Q: A tryptophan sits among charged side chains at the binding site of this target, a DUF861 domain-containing protein from Rhodanobacteraceae. The binder is a nanobody, and both chains are numbered sequentially.

Target: MPNTLNFANNSVEPETDHPRPDRLLKGNPKRTTWLHYQNPTGEVFAGVWSCEVGAWRIEMGEREDEHFFVTEGACVLTGDDGTAVSCKAGESLVIPAGFKGVFEVTEPLTKHFMIVDRAG

Starting binder: QVQLQESGGGLVQAGGSLRLSCTYSGQIYPLMIIGWFRQAPGKERETVATIIVSRGTTQYADAVKGRFTISRDNAKDTVYLEMNSLKPEDTAVYYCASWSIGGFGGLERNWGQGTQVTVSS

The two are predicted to dock like this:
């Protein structure tokens, strides 16, 4: 029986990075990831993420969806079709499989996320 | 993109040991995980062990804890899986994979071609 996991009771060391230079559009925001959960097949990832103000291009895999809930800050997702959707503290967003566009952090952001990348 | 090549698989008696190697090259993402996965015939692929390349932080599946060790040699751009006290249940094709973590859009997952490990009784 796999156990349930409360992030508050799970100590993980964070890792930091920056957007790839070839995708970067504004700033050079530091991103910090606490990866709390990875399922046994390597398809499901969950944790907490924070990011400084900035913007970069994202491209979701054809089988890769992300849900996140923002606890602090704000962001805007703008698709290649020009449609912009904002998300701020207290709100959730889904980035669906195949999405291509820009992820912009407009206020220093913290989000709780789950990413599903289906292998089959 | 990251390229991955496994080596070190083979046939071994139960109780024996093997070391698998995963050599990676190409564009190295700053927050990169390398993991070993395995798939036995008719079963789902499962995570065996993972390592965060920059920090050396590791995780292991319960079935291999205490028997397998994942490690890195950043000078050789290589991740190892030391497999000890092998059991017939460990028989599978072993894959290495790389990805990045974070809620930013795209895990950028890459897979090696796999290497067969067969543990005979």
């Amino acid at each position: 029986m796999p156990n349930t996991l409360n992030f508050a009771n799970n100590s993980v060391e964070p890792e930091t990075d920056h957007p790839r230079p070839d995708r970067l559009l504004k700033g050079n925001p530091k991103r910090t990831t606490w990866l709390h959960y990875q399922n046994p097949t390597g398809e499901v990832f969950a944790g907490v993420w924070s990011c400084e103000v900035g913007a970069w291009r994202i491209e979701m895999g054809e089988r890769e969806d992300e849900h996140f809930f923002v606890t602090e800050g704000a962001c805007v997702l703008t698709g290649d079709d020009g449609t912009a959707v904002s998300c701020k503290a207290g709100e959730s967003l889904v980035i669906p499989a195949g999405f291509k566009g820009v992820f912009e952090v407009t206020e220093p952001l913290t989000k709780h996320f789950m990413i599903v990348d289906r292998a089959g | 993109q990251v390229q991955l090549q496994e080596s070190g698989g083979g046939l071994v008696q139960a109780g024996g040991s093997l070391r698998l190697s995963c050599t990676y090259s190409g564009q190295i993402y700053p927050l990169m995980i390398i993991g070993w996965f395995r798939q036995a015939p008719g079963k789902e692929r499962e995570t065996v062990a993972t390592i965060i390349v920059s920090r050396g932080t590791t995780q292991y599946a319960d079935a291999v804890k205490g028997r397998f060790t994942i490690s890195r040699d950043n000078a050789k751009d290589t991740v190892y899986l030391e497999m000890n006290s092998l059991k017939p249940e460990d028989t599978a094709v072993y894959y290495c994979a790389s990805w990045s973590i974070g809620g930013f859009g795209g895990l950028e997952r890459n897979w090696g071609q796999g290497t067969q490990v067969t543990v005979s009784s």

What are the answers based on?

A: Every structure and change in binding is computed, and none is measured. Each candidate mutates the best binder so far, the incumbent, and is compared with it.

Q: How would Leu31His, in CDR1, change the binder's engagement with the target?

A: It is predicted to weaken engagement. Leucine rests against the target's Glu15 and Asp17. With histidine no reliable pose emerges, so the contacts offer no explanation. The starting binder stays.

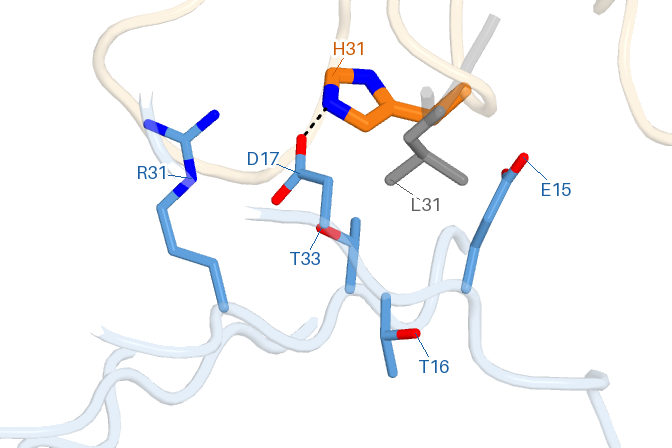
Leu31His near the target's Glu15 and Asp17, with the old side chain gray, the new one orange and target residues blue. Throughout, dashed lines are the polar contacts of just the one model drawn; the text goes by what most predictions agree on, which may be fewer bonds.

Q: Could Gly103Ser, in CDR3, give a tighter hold?

A: No, the predicted hold stays similar. Glycine only grazes the target's Ile115, and serine finds no lasting partner as the binder shifts position. The mutation is not kept.

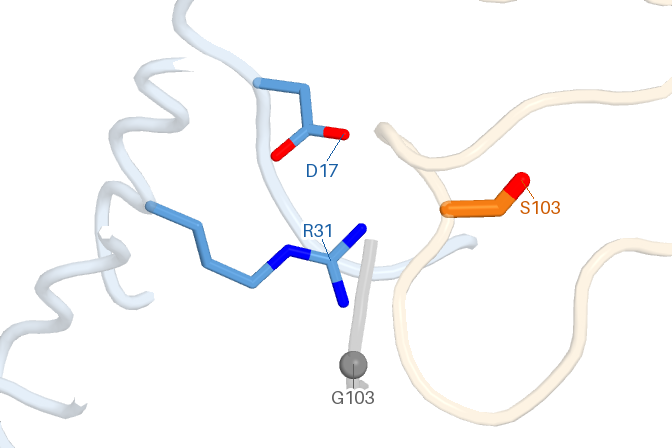
Gly103Ser near the target's Asp17 and Arg31, with the old binder overlaid on the new pose.

Q: Would a candidate with Ser54Asp in CDR2 and Phe104Leu, Gly106Asp and Glu108Asp in CDR3 be preferred over the incumbent?

A: No, neither is predicted to bind better. Leu104 keeps phenylalanine's contact with the target's Trp49, while Asp54 has no steady partner. Asp106 forms salt bridges with the target's Arg23 and Arg31 but approaches its like-charged Asp17, and the shorter Asp108 loses the bridges to its Arg20 and Arg23. Gains and losses may cancel, and the incumbent stays.

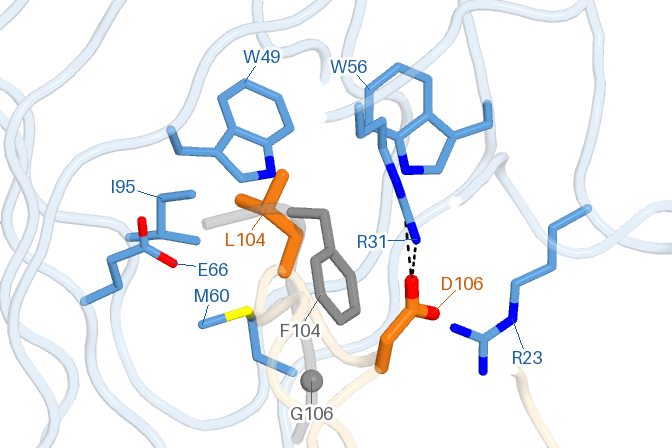
Phe104Leu and Gly106Asp with the target's Arg23, Arg31 and Trp49.

Q: How would Arg55Gln in CDR2, with Trp99Tyr and Ile101Val in CDR3, change engagement?

A: They strengthen predicted engagement and are all kept. Gln55 replaces a salt bridge to the target's Glu15 with a hydrogen bond. Tyr99, like tryptophan, lies against the target's Phe45. Val101 retains the target's Leu35 and trades its Thr33 for Phe45 and Phe113. That greasier setting plausibly suits valine, though no mutation can be credited alone.

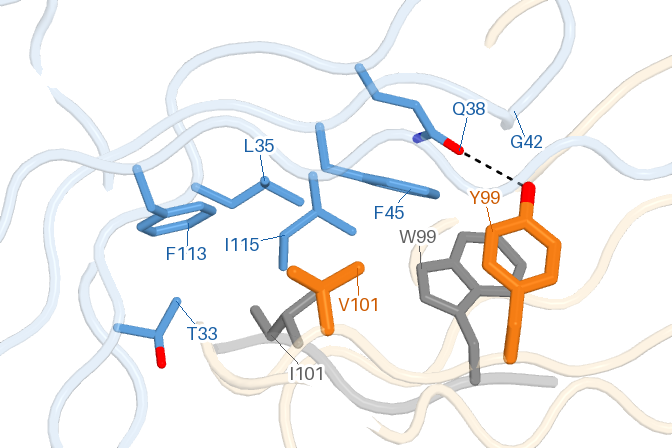
Ile101Val and Trp99Tyr with the target's Leu35, Phe45 and Phe113.

Q: Could Gly105Ala, in CDR3, tighten the hold?

A: No, the modelled hold is much the same. Glycine brushes the target's Glu59 and Met60, whereas alanine's backbone hydrogen-bonds to its Arg23. Elsewhere, the binder's Gln55 loses a bond to the backbone of the target's Glu13. Glycine stays.

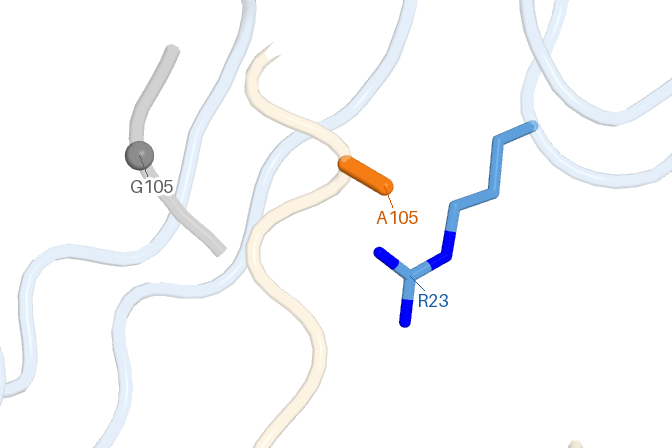
Gly105Ala beside the target's Arg23, with the old binder overlaid on the new pose.

Q: Would the CDR3 variant Phe104Ser be preferred?

A: Yes, it is predicted to bind better and becomes the incumbent. The phenylalanine now only skims its surroundings, including the target's Arg31, Glu66 and Lys111. Serine settles against the target's Trp49 and Phe103 and hydrogen-bonds to Lys111. A small hydroxyl group seems to suit this partly aromatic, partly charged pocket.

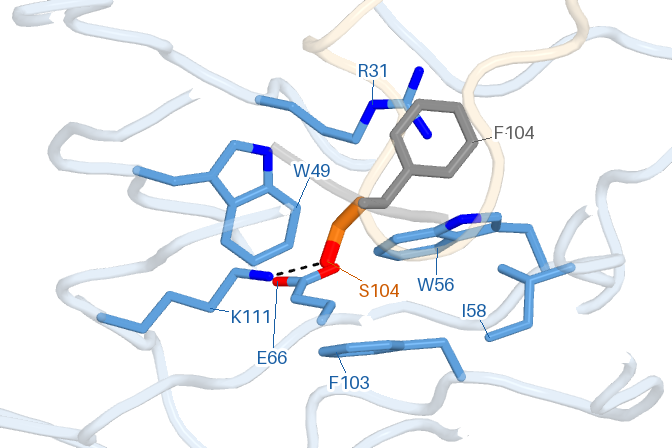
Phe104Ser with the target's Trp49, Phe103 and Lys111.

Q: How would Arg109Gly, in CDR3, change engagement?

A: It greatly weakens predicted engagement and is dropped. Arginine hydrogen-bonds to the backbone of the target's Gly42 and forms a salt bridge with its Asp117. Glycine has no side chain for either job and yields no dependable pose, suggesting that arginine anchors the loop.

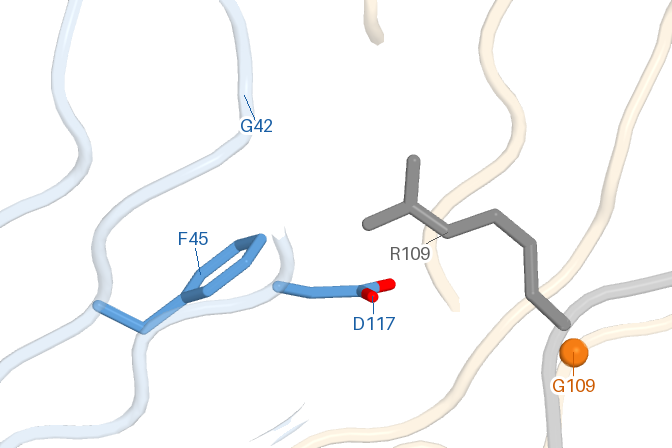
Arg109Gly with the target's Gly42, Phe45 and Asp117.

Q: Could Tyr99Arg with Gly106Asp tighten the hold?

A: Yes, a tighter hold is predicted, and both carry forward. Arg99 preserves tyrosine's contact with the target's Phe45 and adds salt bridges to its Glu64 and Asp117. Where glycine made only glancing contact, Asp106 pairs with the target's Arg31 and hydrogen-bonds with its Arg20. Matching charges probably helps, but the contributions cannot be separated.

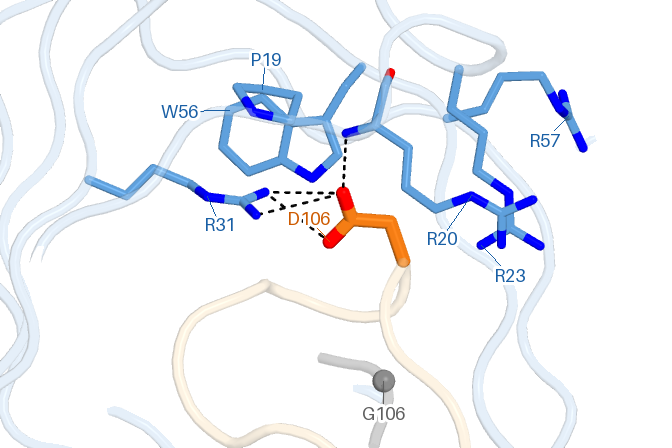
Gly106Asp with the target's Arg20, Arg31 and Trp56, with the old binder overlaid on the new pose.

Q: Would Leu31His be preferred over this incumbent?

A: Yes, this time it is predicted to bind better, and it is kept. Leucine here lies against the target's Glu15 and Thr33. Histidine does too, but also reaches its Leu35 and hydrogen-bonds to Glu15 and the Thr33 backbone. Given the earlier loss, the polar ring apparently helps only once other mutations have reshaped the interface.

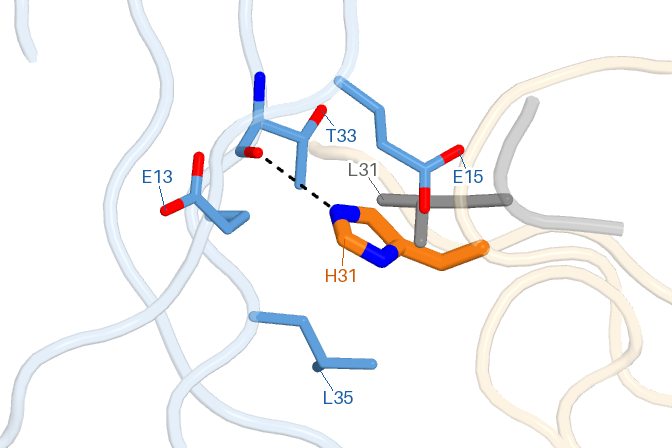
Leu31His with the target's Glu15, Thr33 and Leu35.

Q: How would Tyr29Glu and His31Leu in CDR1, with Ser104Gln and Leu107Phe in CDR3, change engagement?

A: They weaken predicted engagement, so none is kept. Glu29 loses tyrosine's packing against the target's Asp17 and Arg20, and Leu31 cannot make histidine's side-chain hydrogen bonds. Gln104 bonds to the target's Glu66 and Lys111 instead of its Arg31, while Phe107, like leucine, stays marginal. The CDR1 losses are plausible causes, though not isolated.

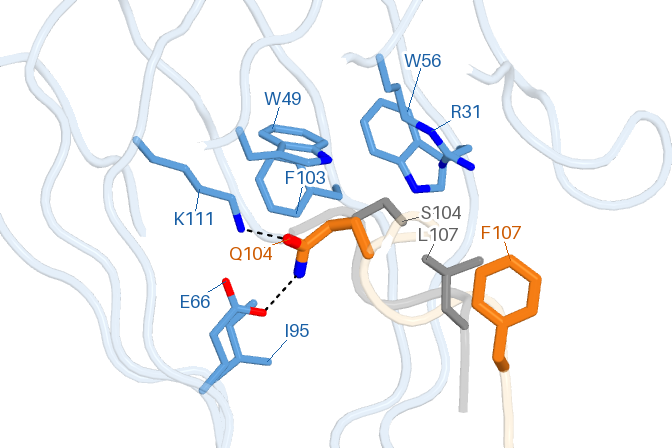
Ser104Gln and Leu107Phe with the target's Trp49, Glu66 and Lys111.

Q: Could Tyr29Leu with Gly103Ser tighten the hold?

A: No, the predicted hold is looser, and the incumbent stays. Leu29 loses tyrosine's contacts with the target's Asp17 and Arg20. Ser103 exchanges glycine's backbone bond to the target's Lys111 for hydrogen bonds to its Arg31 and Trp49. Losing the tyrosine may outweigh that gain.

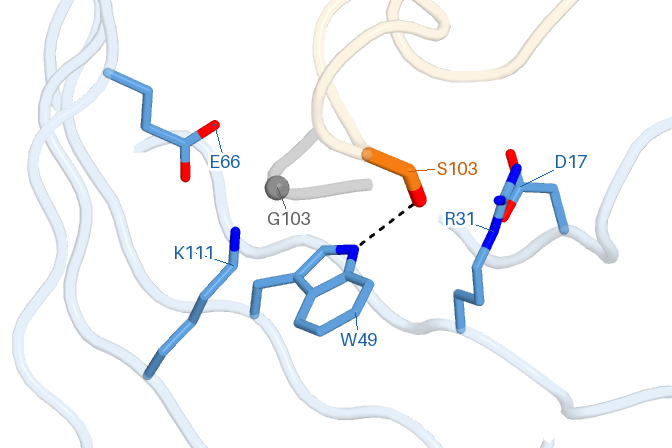
Gly103Ser with the target's Arg31, Trp49 and Lys111.

Q: Would Ser104Glu be preferred?

A: No, the incumbent is predicted to bind better and stays. Glutamate gains a salt bridge with the target's Lys111, but loses serine's bond to its Arg31 and sits near its Glu66. Repulsion between the acids may cost more than the bridge provides.

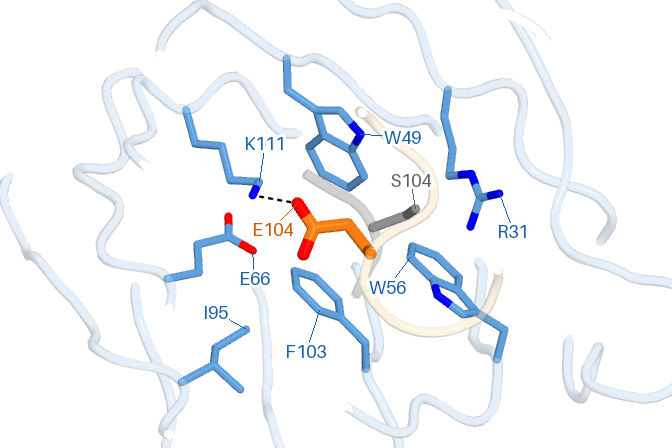
Ser104Glu with the target's Arg31, Glu66 and Lys111.

Q: How would Met32Phe in CDR1, with Gly103Ser, Asp106Gln and Glu108Pro, change engagement?

A: They strengthen predicted engagement and form the new incumbent. Ser103 again bonds to the target's Arg31 and Trp49, and Gln106 meets Arg31 with a hydrogen bond instead of a salt bridge. Pro108 gives up bridges to the target's Arg20 and Arg23 but removes a like-charge approach to its Glu59. Neither residue at binder position 32 makes steady contact. Relieved repulsion or a stiffer loop could contribute, but the credit belongs to the group.

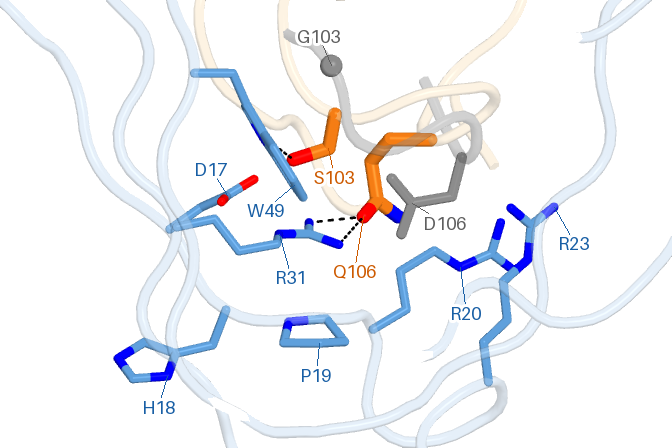
Gly103Ser and Asp106Gln with the target's Arg20, Arg31 and Trp49.

Q: Could Arg99Ser with Ser104Ala tighten the hold?

A: No, a far looser hold is predicted, and both are dropped. Ser99 loses arginine's packing against the target's Phe45 and its bridges to Glu64 and Asp117. Ala104 touches the target's Phe103 but lacks the hydroxyl that now bonds to its Glu66. Either loss could matter.

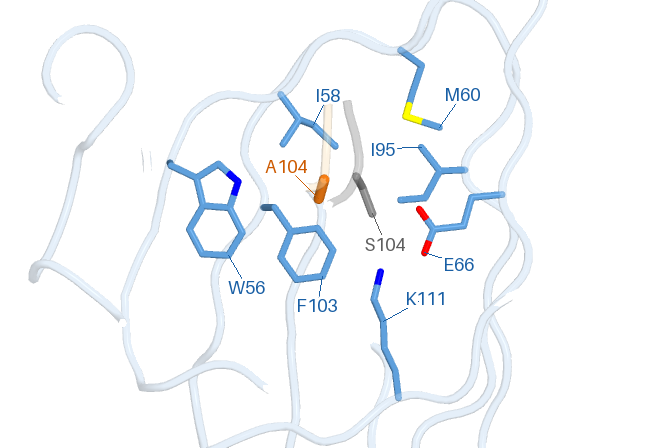
Ser104Ala with the target's Glu66, Phe103 and Lys111.

Q: Would Ile33Leu in CDR1, Thr50Lys and Gln59Asn in CDR2, and Ser103Ala together be preferred?

A: No, the incumbent is predicted to bind far better and stays. Leu33 loses contact with the target's Phe45, and the shorter Asn59 no longer bonds to the backbone of its Asn39. Ala103 still touches the target's Arg31 and Trp49, without serine's hydrogen bonds. Lys50 gains bonds to the backbone of the target's Asn39 and Pro40, apparently too little to compensate.

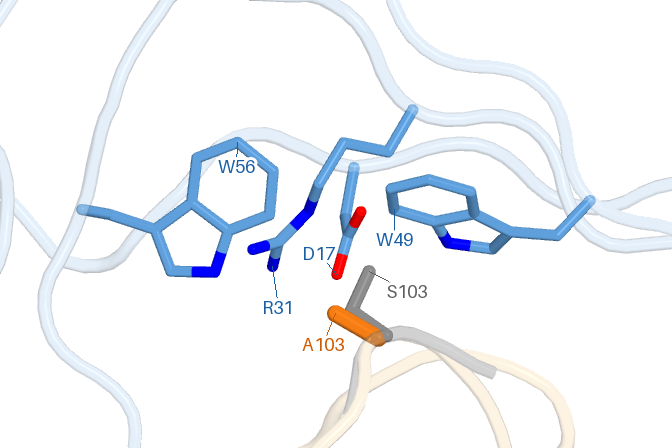
Ser103Ala with the target's Arg31 and Trp49.

Q: How would Tyr29Ser and Gly105Ala, with Thr50Ile and Ile52Phe in CDR2, change engagement?

A: They sharply weaken predicted engagement and are dropped. Ser29 loses the target's Arg20, and Ala105 loses the backbone bond to its Arg23. Phe52 gains packing against the target's Gln38, while Ile50, like threonine, hardly makes contact. The whole binder shifts, obscuring which mutation is responsible.

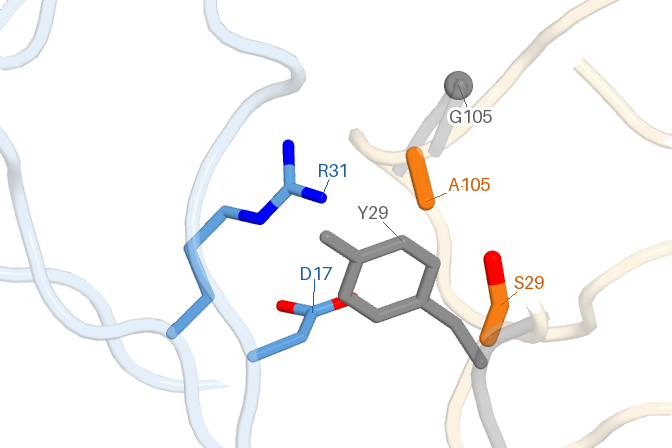
Gly105Ala and Tyr29Ser near the target's Asp17 and Arg31, with the old binder overlaid on the new pose.

Q: Which design comes out best?

A: The incumbent, which is predicted to bind far better than the start, with a confidently modelled interface. It carries Leu31His, Met32Phe, Arg55Gln, Trp99Arg, Ile101Val, Gly103Ser, Phe104Ser, Gly106Gln and Glu108Pro.

Its sequence: QVQLQESGGGLVQAGGSLRLSCTYSGQIYPHFIIGWFRQAPGKERETVATIIVSQGTTQYADAVKGRFTISRDNAKDTVYLEMNSLKPEDTAVYYCASRSVGSSGQLPRNWGQGTQVTVSS

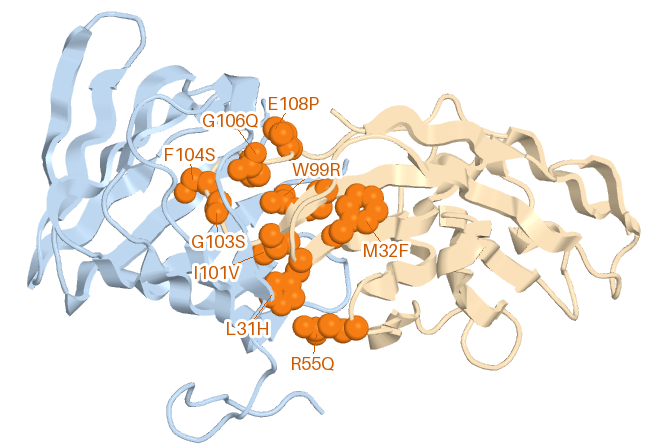
The final complex, with the target pale blue, the binder pale orange and side chains that differ from the start as orange spheres.

Q: What does this target want from a binder?

A: The predictions favor a CDR3 with arginines at 99 and 109 facing the target's Asp117, with Arg99 also reaching its Glu64. They favor a compact hydrophobic residue at 101 against the target's Leu35, Phe45 and Phe113. Serines at 103 and 104 and glutamine at 106 supply neutral hydrogen bonds around the target's Arg31, Trp49 and Glu66.

Outside CDR3, they favor Tyr29 against the target's Arg20, Gln55 bonding to its Glu15 and, once the other loops suit it, histidine at 31.

They disfavor removing Arg109 or placing an acid at 104. Replacing Tyr29, shortening Arg99 or stripping the serine hydroxyls also looks unfavorable, although that evidence comes only from combined mutations.